The target is an exonuclease domain-containing protein from Amphritea, possibly a single domain of it. Its site spans helices and loops, mixing hydrophobic and charged side chains.

Target sequence: MNLICLDLEASGLGPHSYPIEVAWKSTAGQSDSFLINPDSVPGWDFWDEYAEELHNLCVSELREKGVTADVACQRLNEQLQGLDVLSDAWEFDSFWLSRLFEATGETMAFRLIGLPALLSPDELLTYKLICKGQWRQHRAMNDVDHIIEAVLRVHSDRDA

Starting minibinder, 91 residues: MTPEEIYAEALRRIQRLKRSARSARLRRKLAILERMLQAVQTADDYYDTANFAVGILIDWRADPEAGRELLIIFNQLVRLFYRQVARERAQ

Backbone model:
Amino acid sequence: MNLICLDLEASGLGPHSYPIEVAWKSTAGQSDSFLINPDSVPGWDFWDEYAEELHNLCVSELREKGVTADVACQRLNEQLQGLDVLSDAWEFDSFWLSRLFEATGETMAFRLIGLPALLSPDELLTYKLICKGQWRQHRAMNDVDHIIEAVLRVHSDRDA
Amino acid sequence: MTPEEIYAEALRRIQRLKRSARSARLRRKLAILERMLQAVQTADDYYDTANFAVGILIDWRADPEAGRELLIIFNQLVRLFYRQVARERAQ
């Protein structure tokens, strides 16, 4: 099964939040991850201390190691153009991707799909049981690995 | 506000918006959101509920009345999620 999965970390979950970390990985072995420097976008200054407790990223790390929002959009489009990209939190990730691409004026060149595009309602229940508590580990690449593992496990049960 | 007060207010806002919504699609989405909130037990449940709410917000944020209410509801659900996380870590 060929999957490409993406996950984001954000400055918080609130309506003024913005993405601060992106990771994606394919079952074919390609992957990327990077931080986004919020100073590259005017007005990206919302910071939720509760969210920081979960992802353990601080603003100084984002400034030091993060790419600009423009570079982030260009990088994602070059890597993912024309592909269907899986998210297990489609609404949150759609919201944060829209914040990123709106900020730069770039058009997103890939399509974000949710778990219902791949899994039946019963499989979704099994997936959620497997991934219980996953939000506690909020580094985007770790989350992508867990999502891929869970989807592949549920899919192989279909063939059993 | 206590988590119980936040919960009650969020539920009242969802119910009120559902009653006033002109779109049948919005009303159906709000009914699902209401049932999700009424069934929450864990932080995972609150996470899923907030995720569903932001999906509604994306579609209706430009609506002058629904957009404002959905922002408030979404923020309340996020607060409930964080409060539940803290509660579970204390156990």
């Amino acid at each position: 099964m060929n999957l490409i999965c993406l996950d984001l970390e954000a400055s918080g979950l609130g309506p003024h939040s913005y993405p601060i970390e992106v990771a994606w990985k394919s079952t074919a072995g390609q992957s990327d991850s990077f931080l986004i420097n919020p100073d590259s976008v005017p007005g990206w200054d919302f910071w939720d201390e509760y969210a920081e407790e979960l992802h353990n990223l601080c603003v100084s790390e984002l400034r030091e190691k993060g790419v600009t929002a423009d570079v982030a959009c260009q990088r994602l489009n070059e890597q993912l153009q024309g592909l269907d990209v899986l998210s297990d939190a489609w609404e949150f990730d759609s919201f944060w991707l829209s914040r990123l691409f709106e900020a730069t004026g770039e058009t997103m060149a890939f399509r974000l799909i949710g778990l219902p595009a791949l899994l039946s309602p019963d499989e979704l229940l099994t997936y959620k049981l497997i991934c219980k508590g996953q939000w506690r580990q909020h580094r985007a690449m770790n989350d992508v690995d867990h999502i891929i593992e869970a989807v592949l496990r549920v899919h192989s049960d279909r063939d059993a | 506000m206590t988590p119980e007060e936040i919960y009650a207010e969020a539920l009242r806002r969802i119910q009120r918006l559902k009653r006033s919504a002109r779109s049948a699609r919005l009303r159906r989405k709000l009914a699902i959101l209401e049932r999700m909130l009424q069934a929450v037990q864990t932080a995972d449940d609150y996470y899923d509920t907030a995720n569903f709410a932001v999906g509604i917000l994306i579609d209706w944020r430009a609506d002058p009345e629904a957009g404002r209410e959905l922002l408030i509801i979404f923020n309340q659900l996020v607060r409930l999620f964080y409060r539940q996380v803290a509660r579970e870590r204390a156990q």

The binder's third and fourth helices face the target's Leu13–Pro15 loop and the helix bearing Glu91, Phe92 and Phe95. All structures and effects on binding described here are computed predictions, not laboratory measurements. Each binder variant is compared with the reference, the best design so far, and its changes carry forward only if it ranks higher.

What does p.Ala24Pro do, at a position in helix 2 with no lasting target contact?

It is predicted to be harmless, with no gain. Proline also stays clear of the target, and probably fits because it sits near the start of the helix.

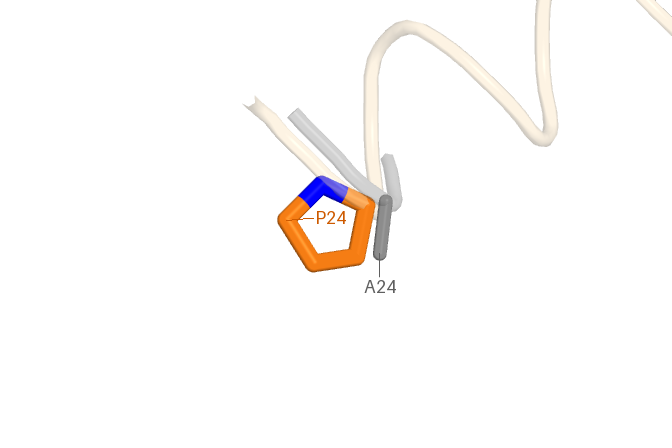
The change p.Ala24Pro, with the old side chain gray and the new one orange; target residues, blue in close-ups, are too distant to appear. Throughout, dashed lines are the polar contacts of just the one model drawn; the discussion ignores those that don't recur across predictions.

How do p.Val78Met and p.Val85Arg fare, replacing helix 4 valines that rest on target Leu13 and Trp135, respectively?

The variant ranks lower and cannot be placed reliably on the target. The longer side chains may crowd the interface, though neither can be blamed individually.

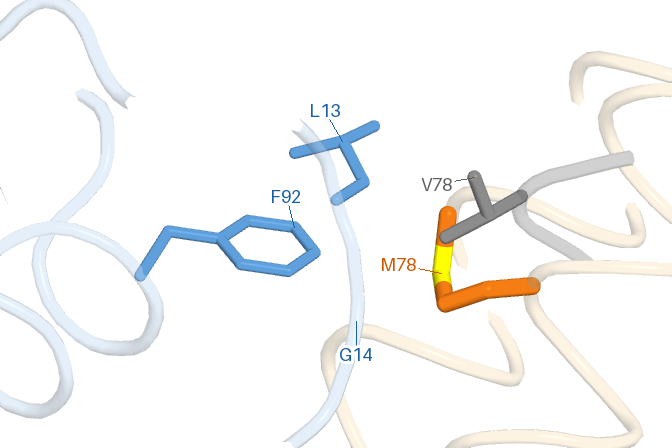
The change p.Val78Met beside target Leu13, Gly14 and Phe92.

What if p.Asp48Leu and p.Ile58Val alter helix 3, where the aspartate forms a salt bridge with target Lys128 and the isoleucine meets target Phe95?

The ranking hardly moves. The leucine grazes target Asp88 and Ala89, and the valine has no steady partner. The binder shifts, losing contacts with target Trp135 and Phe95, but its Asp45 now pairs with target Lys128. That bridge and new hydrogen bonds to the target backbone may offset the losses.

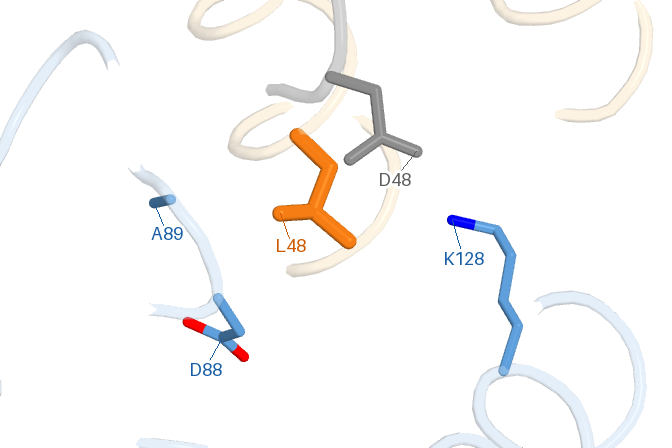
The change p.Asp48Leu with target Asp88, Ala89 and Lys128.

In helix 4, binder Tyr82 lies against target Asp48, Tyr50 and Ala51, while binder Glu88 pairs with target Arg136. What follows from p.Tyr82Lys with p.Glu88Leu?

Together they are predicted to be harmful, and no dependable pose emerges. Losing the ring's packing, the salt bridge or both could be responsible.

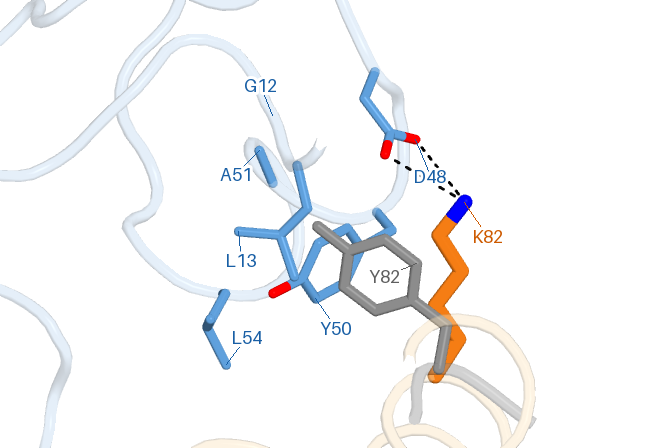
The change p.Tyr82Lys near target Asp48, Tyr50 and Ala51.

Do p.Arg16Glu and p.Arg25Glu matter, given that these arginines in helices 1 and 2 have no steady target partner?

The variant ranks higher and becomes the reference. Neither glutamate engages the target. Elsewhere, binder Asn51 gains a hydrogen bond to the target's Glu91 backbone and binder Val85 meets target Leu54, while some packing on target Gly14, Phe95 and Trp135 disappears. These contacts do not clearly explain the gain; the altered overall charge may contribute.

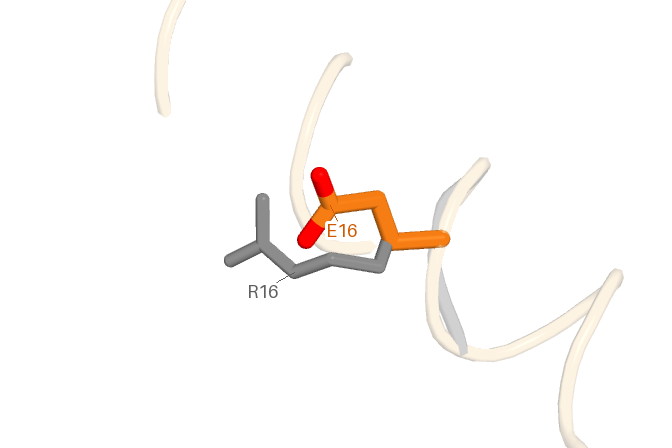
The change p.Arg16Glu, with the old binder laid onto the new pose and no target residue near enough to draw.

What comes of p.Val54Phe, where the helix 3 valine touches target Glu91 and Phe92?

This variant is predicted to bind far more tightly and is the new reference. The ring contacts target Gly14, Pro15, Phe92 and Phe95, and binder Phe74 regains target Gly14. Phenylalanine appears to span a gap between the target's loop and aromatic helix face that valine is too short to fill.

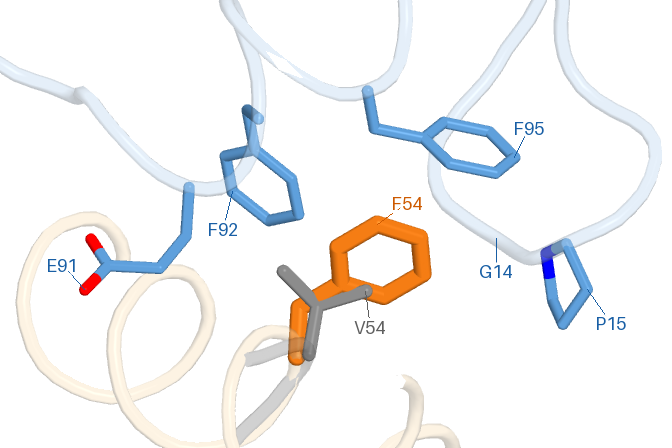
The change p.Val54Phe among target Gly14, Pro15, Glu91, Phe92 and Phe95.

What happens when p.Phe54Trp enlarges that ring, while p.Phe74Val shrinks a helix 4 residue touching target Leu13, Gly14 and Phe92?

Predicted binding weakens. Tryptophan keeps the old ring's partners and adds target Glu91, but the valine makes no lasting contact. Lost packing at binder position 74 is a plausible cause, although the tryptophan may also carry a cost.

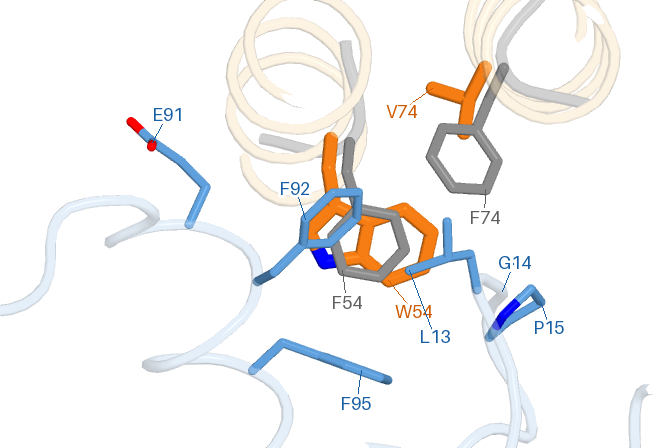
The changes p.Phe54Trp and p.Phe74Val with target Leu13, Gly14, Pro15, Glu91, Phe92 and Phe95.

Binder Asn51, in helix 3, nestles against target Ala89, Glu91 and Phe92, hydrogen-bonding to the Glu91 side chain and the backbone of Glu91 and Phe92. How does p.Asn51Phe compare?

It ranks far lower, leaving the binder's placement uncertain. A phenyl ring cannot make those hydrogen bonds and is probably too bulky so near the target backbone.

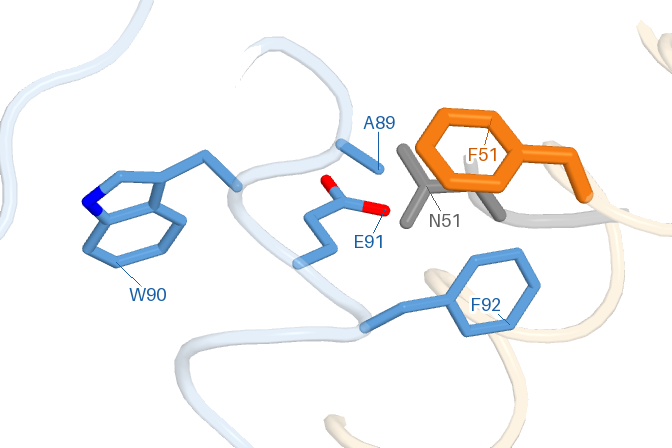
The change p.Asn51Phe beside target Ala89, Trp90, Glu91 and Phe92.

What about removing that side chain with p.Asn51Gly, alongside p.Tyr82Phe, where the tyrosine hydrogen-bonds to target Asp48 and touches target Tyr50 and Ala51?

The pair is predicted to be harmful. Glycine only brushes target Glu91 and Phe92. Phenylalanine keeps the tyrosine's packing and adds target Leu13, but lacks its hydrogen bond. Binder Asp45 and Val85 also lose target Lys128 and Leu54, respectively. Missing polar contacts at either changed position could explain the drop.

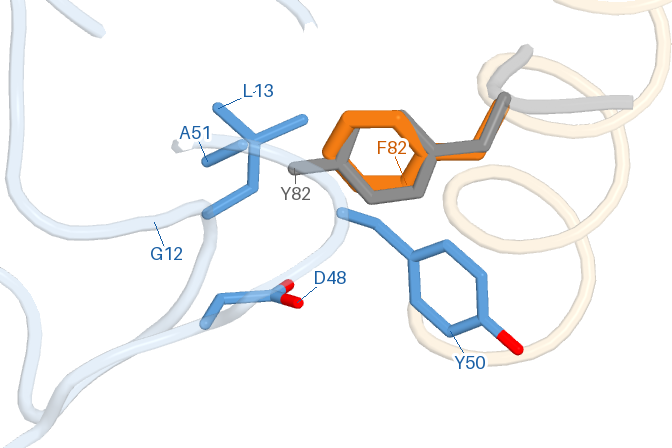
The change p.Tyr82Phe with target Leu13, Asp48, Tyr50 and Ala51.

How does p.Ala24Pro, away from the interface, combine with p.Tyr47Phe, where the helix 3 tyrosine leans on target Leu13 and Phe92?

The variant ranks about level with the reference. Proline remains out of contact, while phenylalanine keeps both partners and adds target Ala89, suggesting that the hydroxyl is dispensable.

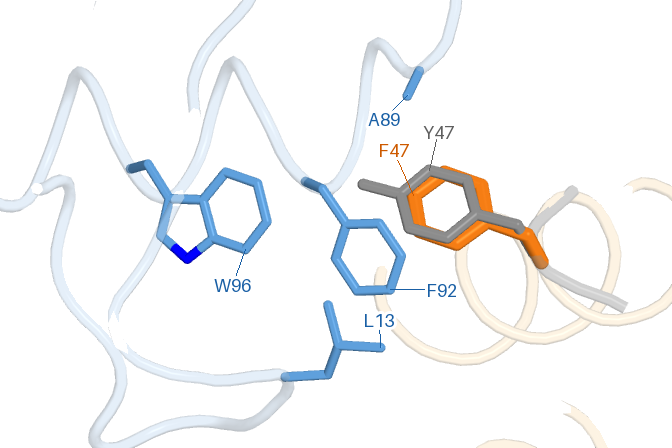
The change p.Tyr47Phe among target Leu13, Ala89, Phe92 and Trp96.

What results from p.Ala31Ser, at a noncontacting position in helix 2, plus p.Asn51Asp, at the asparagine bonded to target Glu91 and Phe92?

Both together are predicted to be harmless, without benefit. Serine stays off the target. Aspartate loses the bond to the target's Glu91 side chain but retains the packing and, as modelled, the backbone hydrogen bonds, which may be what matters most here.

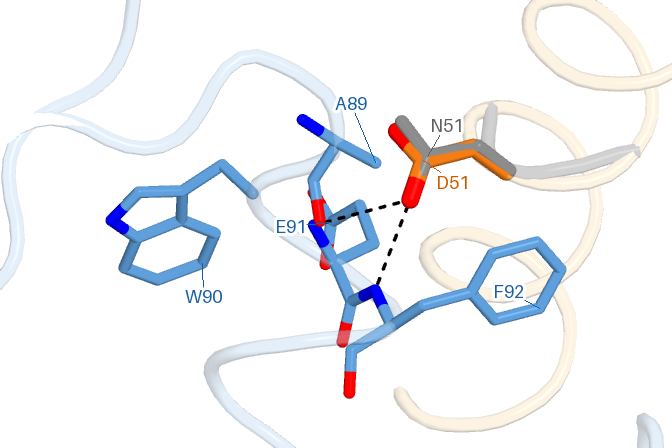
The change p.Asn51Asp against target Ala89, Trp90, Glu91 and Phe92.

And if the same p.Asn51Asp accompanies p.Tyr47Gln, replacing the ring on target Leu13 and Phe92?

Binding is predicted to be much weaker. Glutamine scarcely reaches target Phe92, and aspartate lacks the contact with target Ala89 and the bonds to target Glu91. Since aspartate is tolerated in the previous variant, the missing ring is the likelier cause, perhaps unsettling its neighbour too.

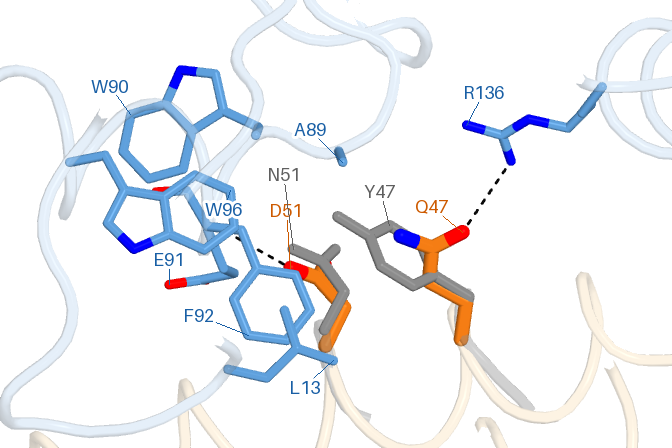
The changes p.Asn51Asp and p.Tyr47Gln near target Leu13, Ala89, Glu91 and Phe92.

Binder Phe54 spans target Gly14, Pro15, Phe92 and Phe95, and binder Tyr82 bonds to target Asp48. Where do p.Phe54Leu and p.Tyr82Phe leave the design?

It falls far below the reference, with no trustworthy pose. Leucine may be too short to bridge loop and helix, but the lost tyrosine hydroxyl could share the blame.

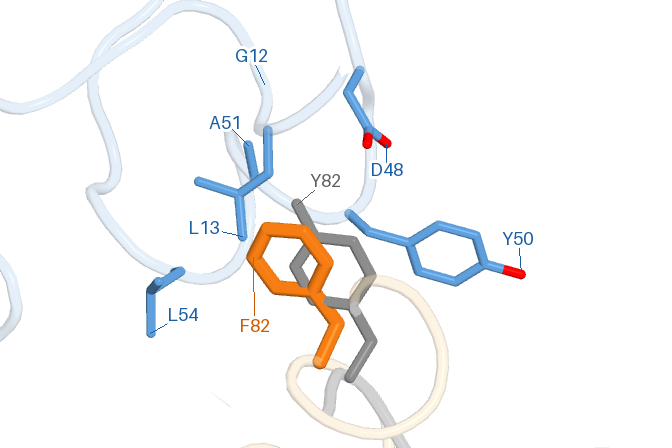
The change p.Tyr82Phe near target Asp48, Tyr50, Ala51 and Leu54.

What is the effect of p.Ala50Trp, where the helix 3 alanine sits against target Phe92?

The change is predicted to be very harmful, and the binder finds no convincing position. A space that suits a methyl group probably cannot hold an indole ring.

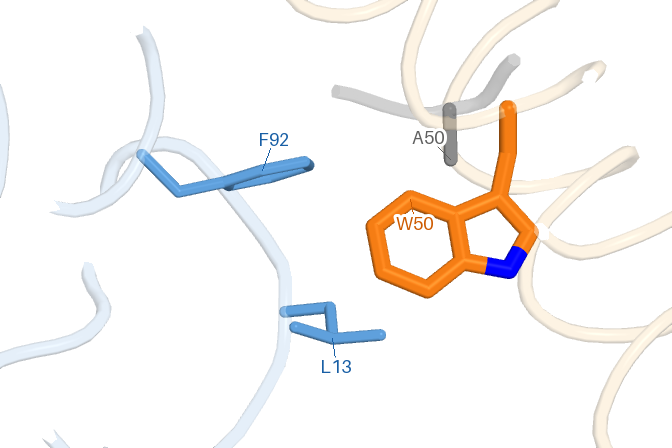
The change p.Ala50Trp beside target Leu13 and Phe92.

How does the design respond to p.Phe81Trp, at a helix 4 ring touching target Leu13 and Leu54?

Its rank is essentially unchanged. Tryptophan keeps both contacts, although binder Asp45 loses its salt bridge to target Lys128. There seems to be room for a larger ring, but no reward.

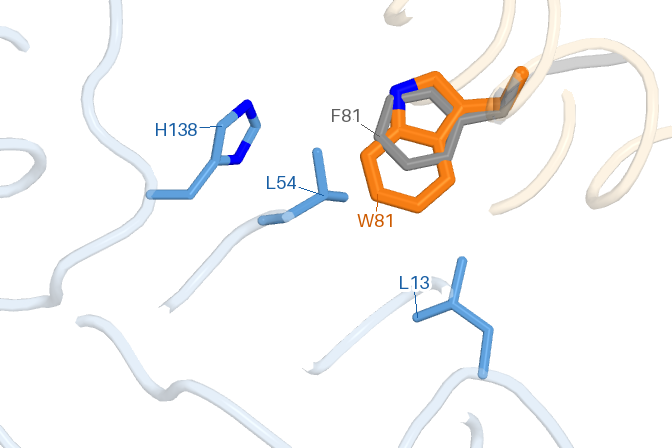
The change p.Phe81Trp with target Leu13, Leu54 and His138.

What does p.Asn51Pro do where the asparagine hydrogen-bonds to target Glu91 and Phe92?

The variant is predicted to bind far more weakly, and its pose is uncertain. Proline cannot supply those bonds and probably distorts the middle of helix 3.

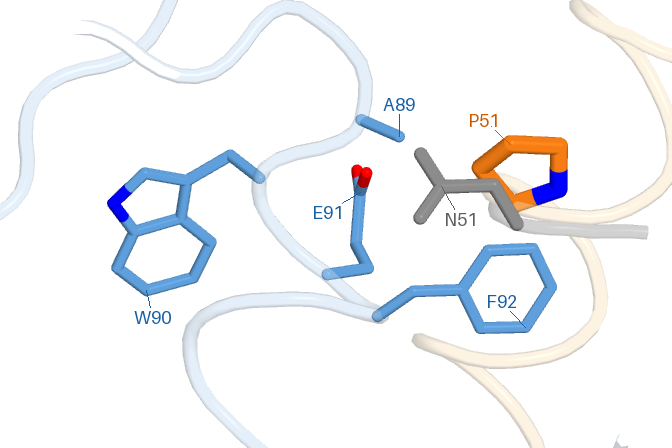
The change p.Asn51Pro near target Ala89, Trp90, Glu91 and Phe92.

What if p.Phe54Met puts a flexible chain in place of the ring on target Gly14, Pro15, Phe92 and Phe95?

It ranks lower. Methionine holds on to the target's phenylalanines but loses its loop, supporting the idea that this position should reach both surfaces.

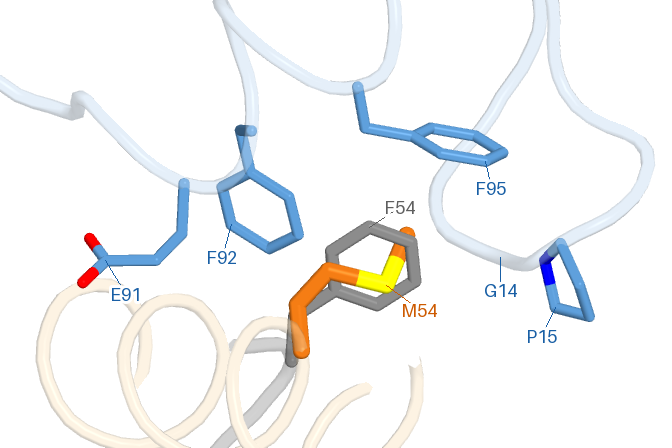
The change p.Phe54Met among target Gly14, Pro15, Glu91, Phe92 and Phe95.

Which design ranks best overall?

The one carrying p.Arg16Glu, p.Arg25Glu and p.Val54Phe. It ranks far above the start, and its interface is predicted with confidence.

Final sequence: MTPEEIYAEALRRIQELKRSARSAELRRKLAILERMLQAVQTADDYYDTANFAFGILIDWRADPEAGRELLIIFNQLVRLFYRQVARERAQ

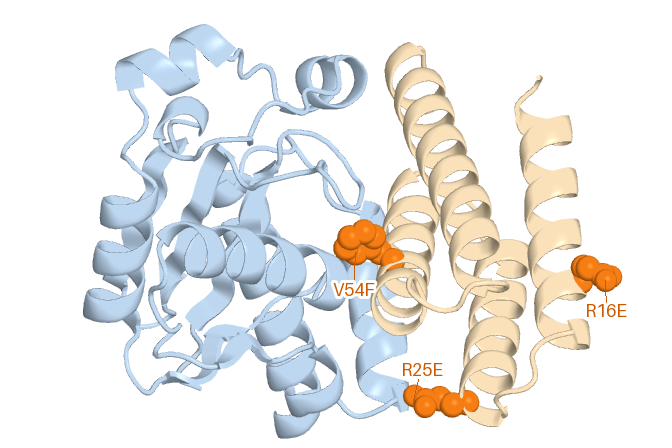
The final complex, with the target pale blue, the binder pale orange and side chains that differ from the start as orange spheres.

What does this target want from a binder?

The predictions favor aromatic packing around target Leu13 and Phe92. The clearest case is binder Phe54, which links the target's Gly14 and Pro15 to its Phe92 and Phe95. On the binder, position 47 accepts tyrosine or phenylalanine, position 81 accepts phenylalanine or tryptophan, and Phe74 appears worth keeping. Position 50 suits a small side chain, and position 51 a short polar one, asparagine or aspartate, that can bond to the target backbone.

Around this core, the favored design keeps binder Tyr82 bonded to target Asp48, binder Asp45 and Asp48 paired with target Lys128, and valines at binder positions 78 and 85. The evidence for these comes from combined changes, as it does for the noncontacting binder Glu16 and Glu25. The predictions disfavor valine or methionine at binder position 54, tryptophan at 50, phenylalanine or proline at 51, and combinations that remove the rings at 47, 54, 74 or 82.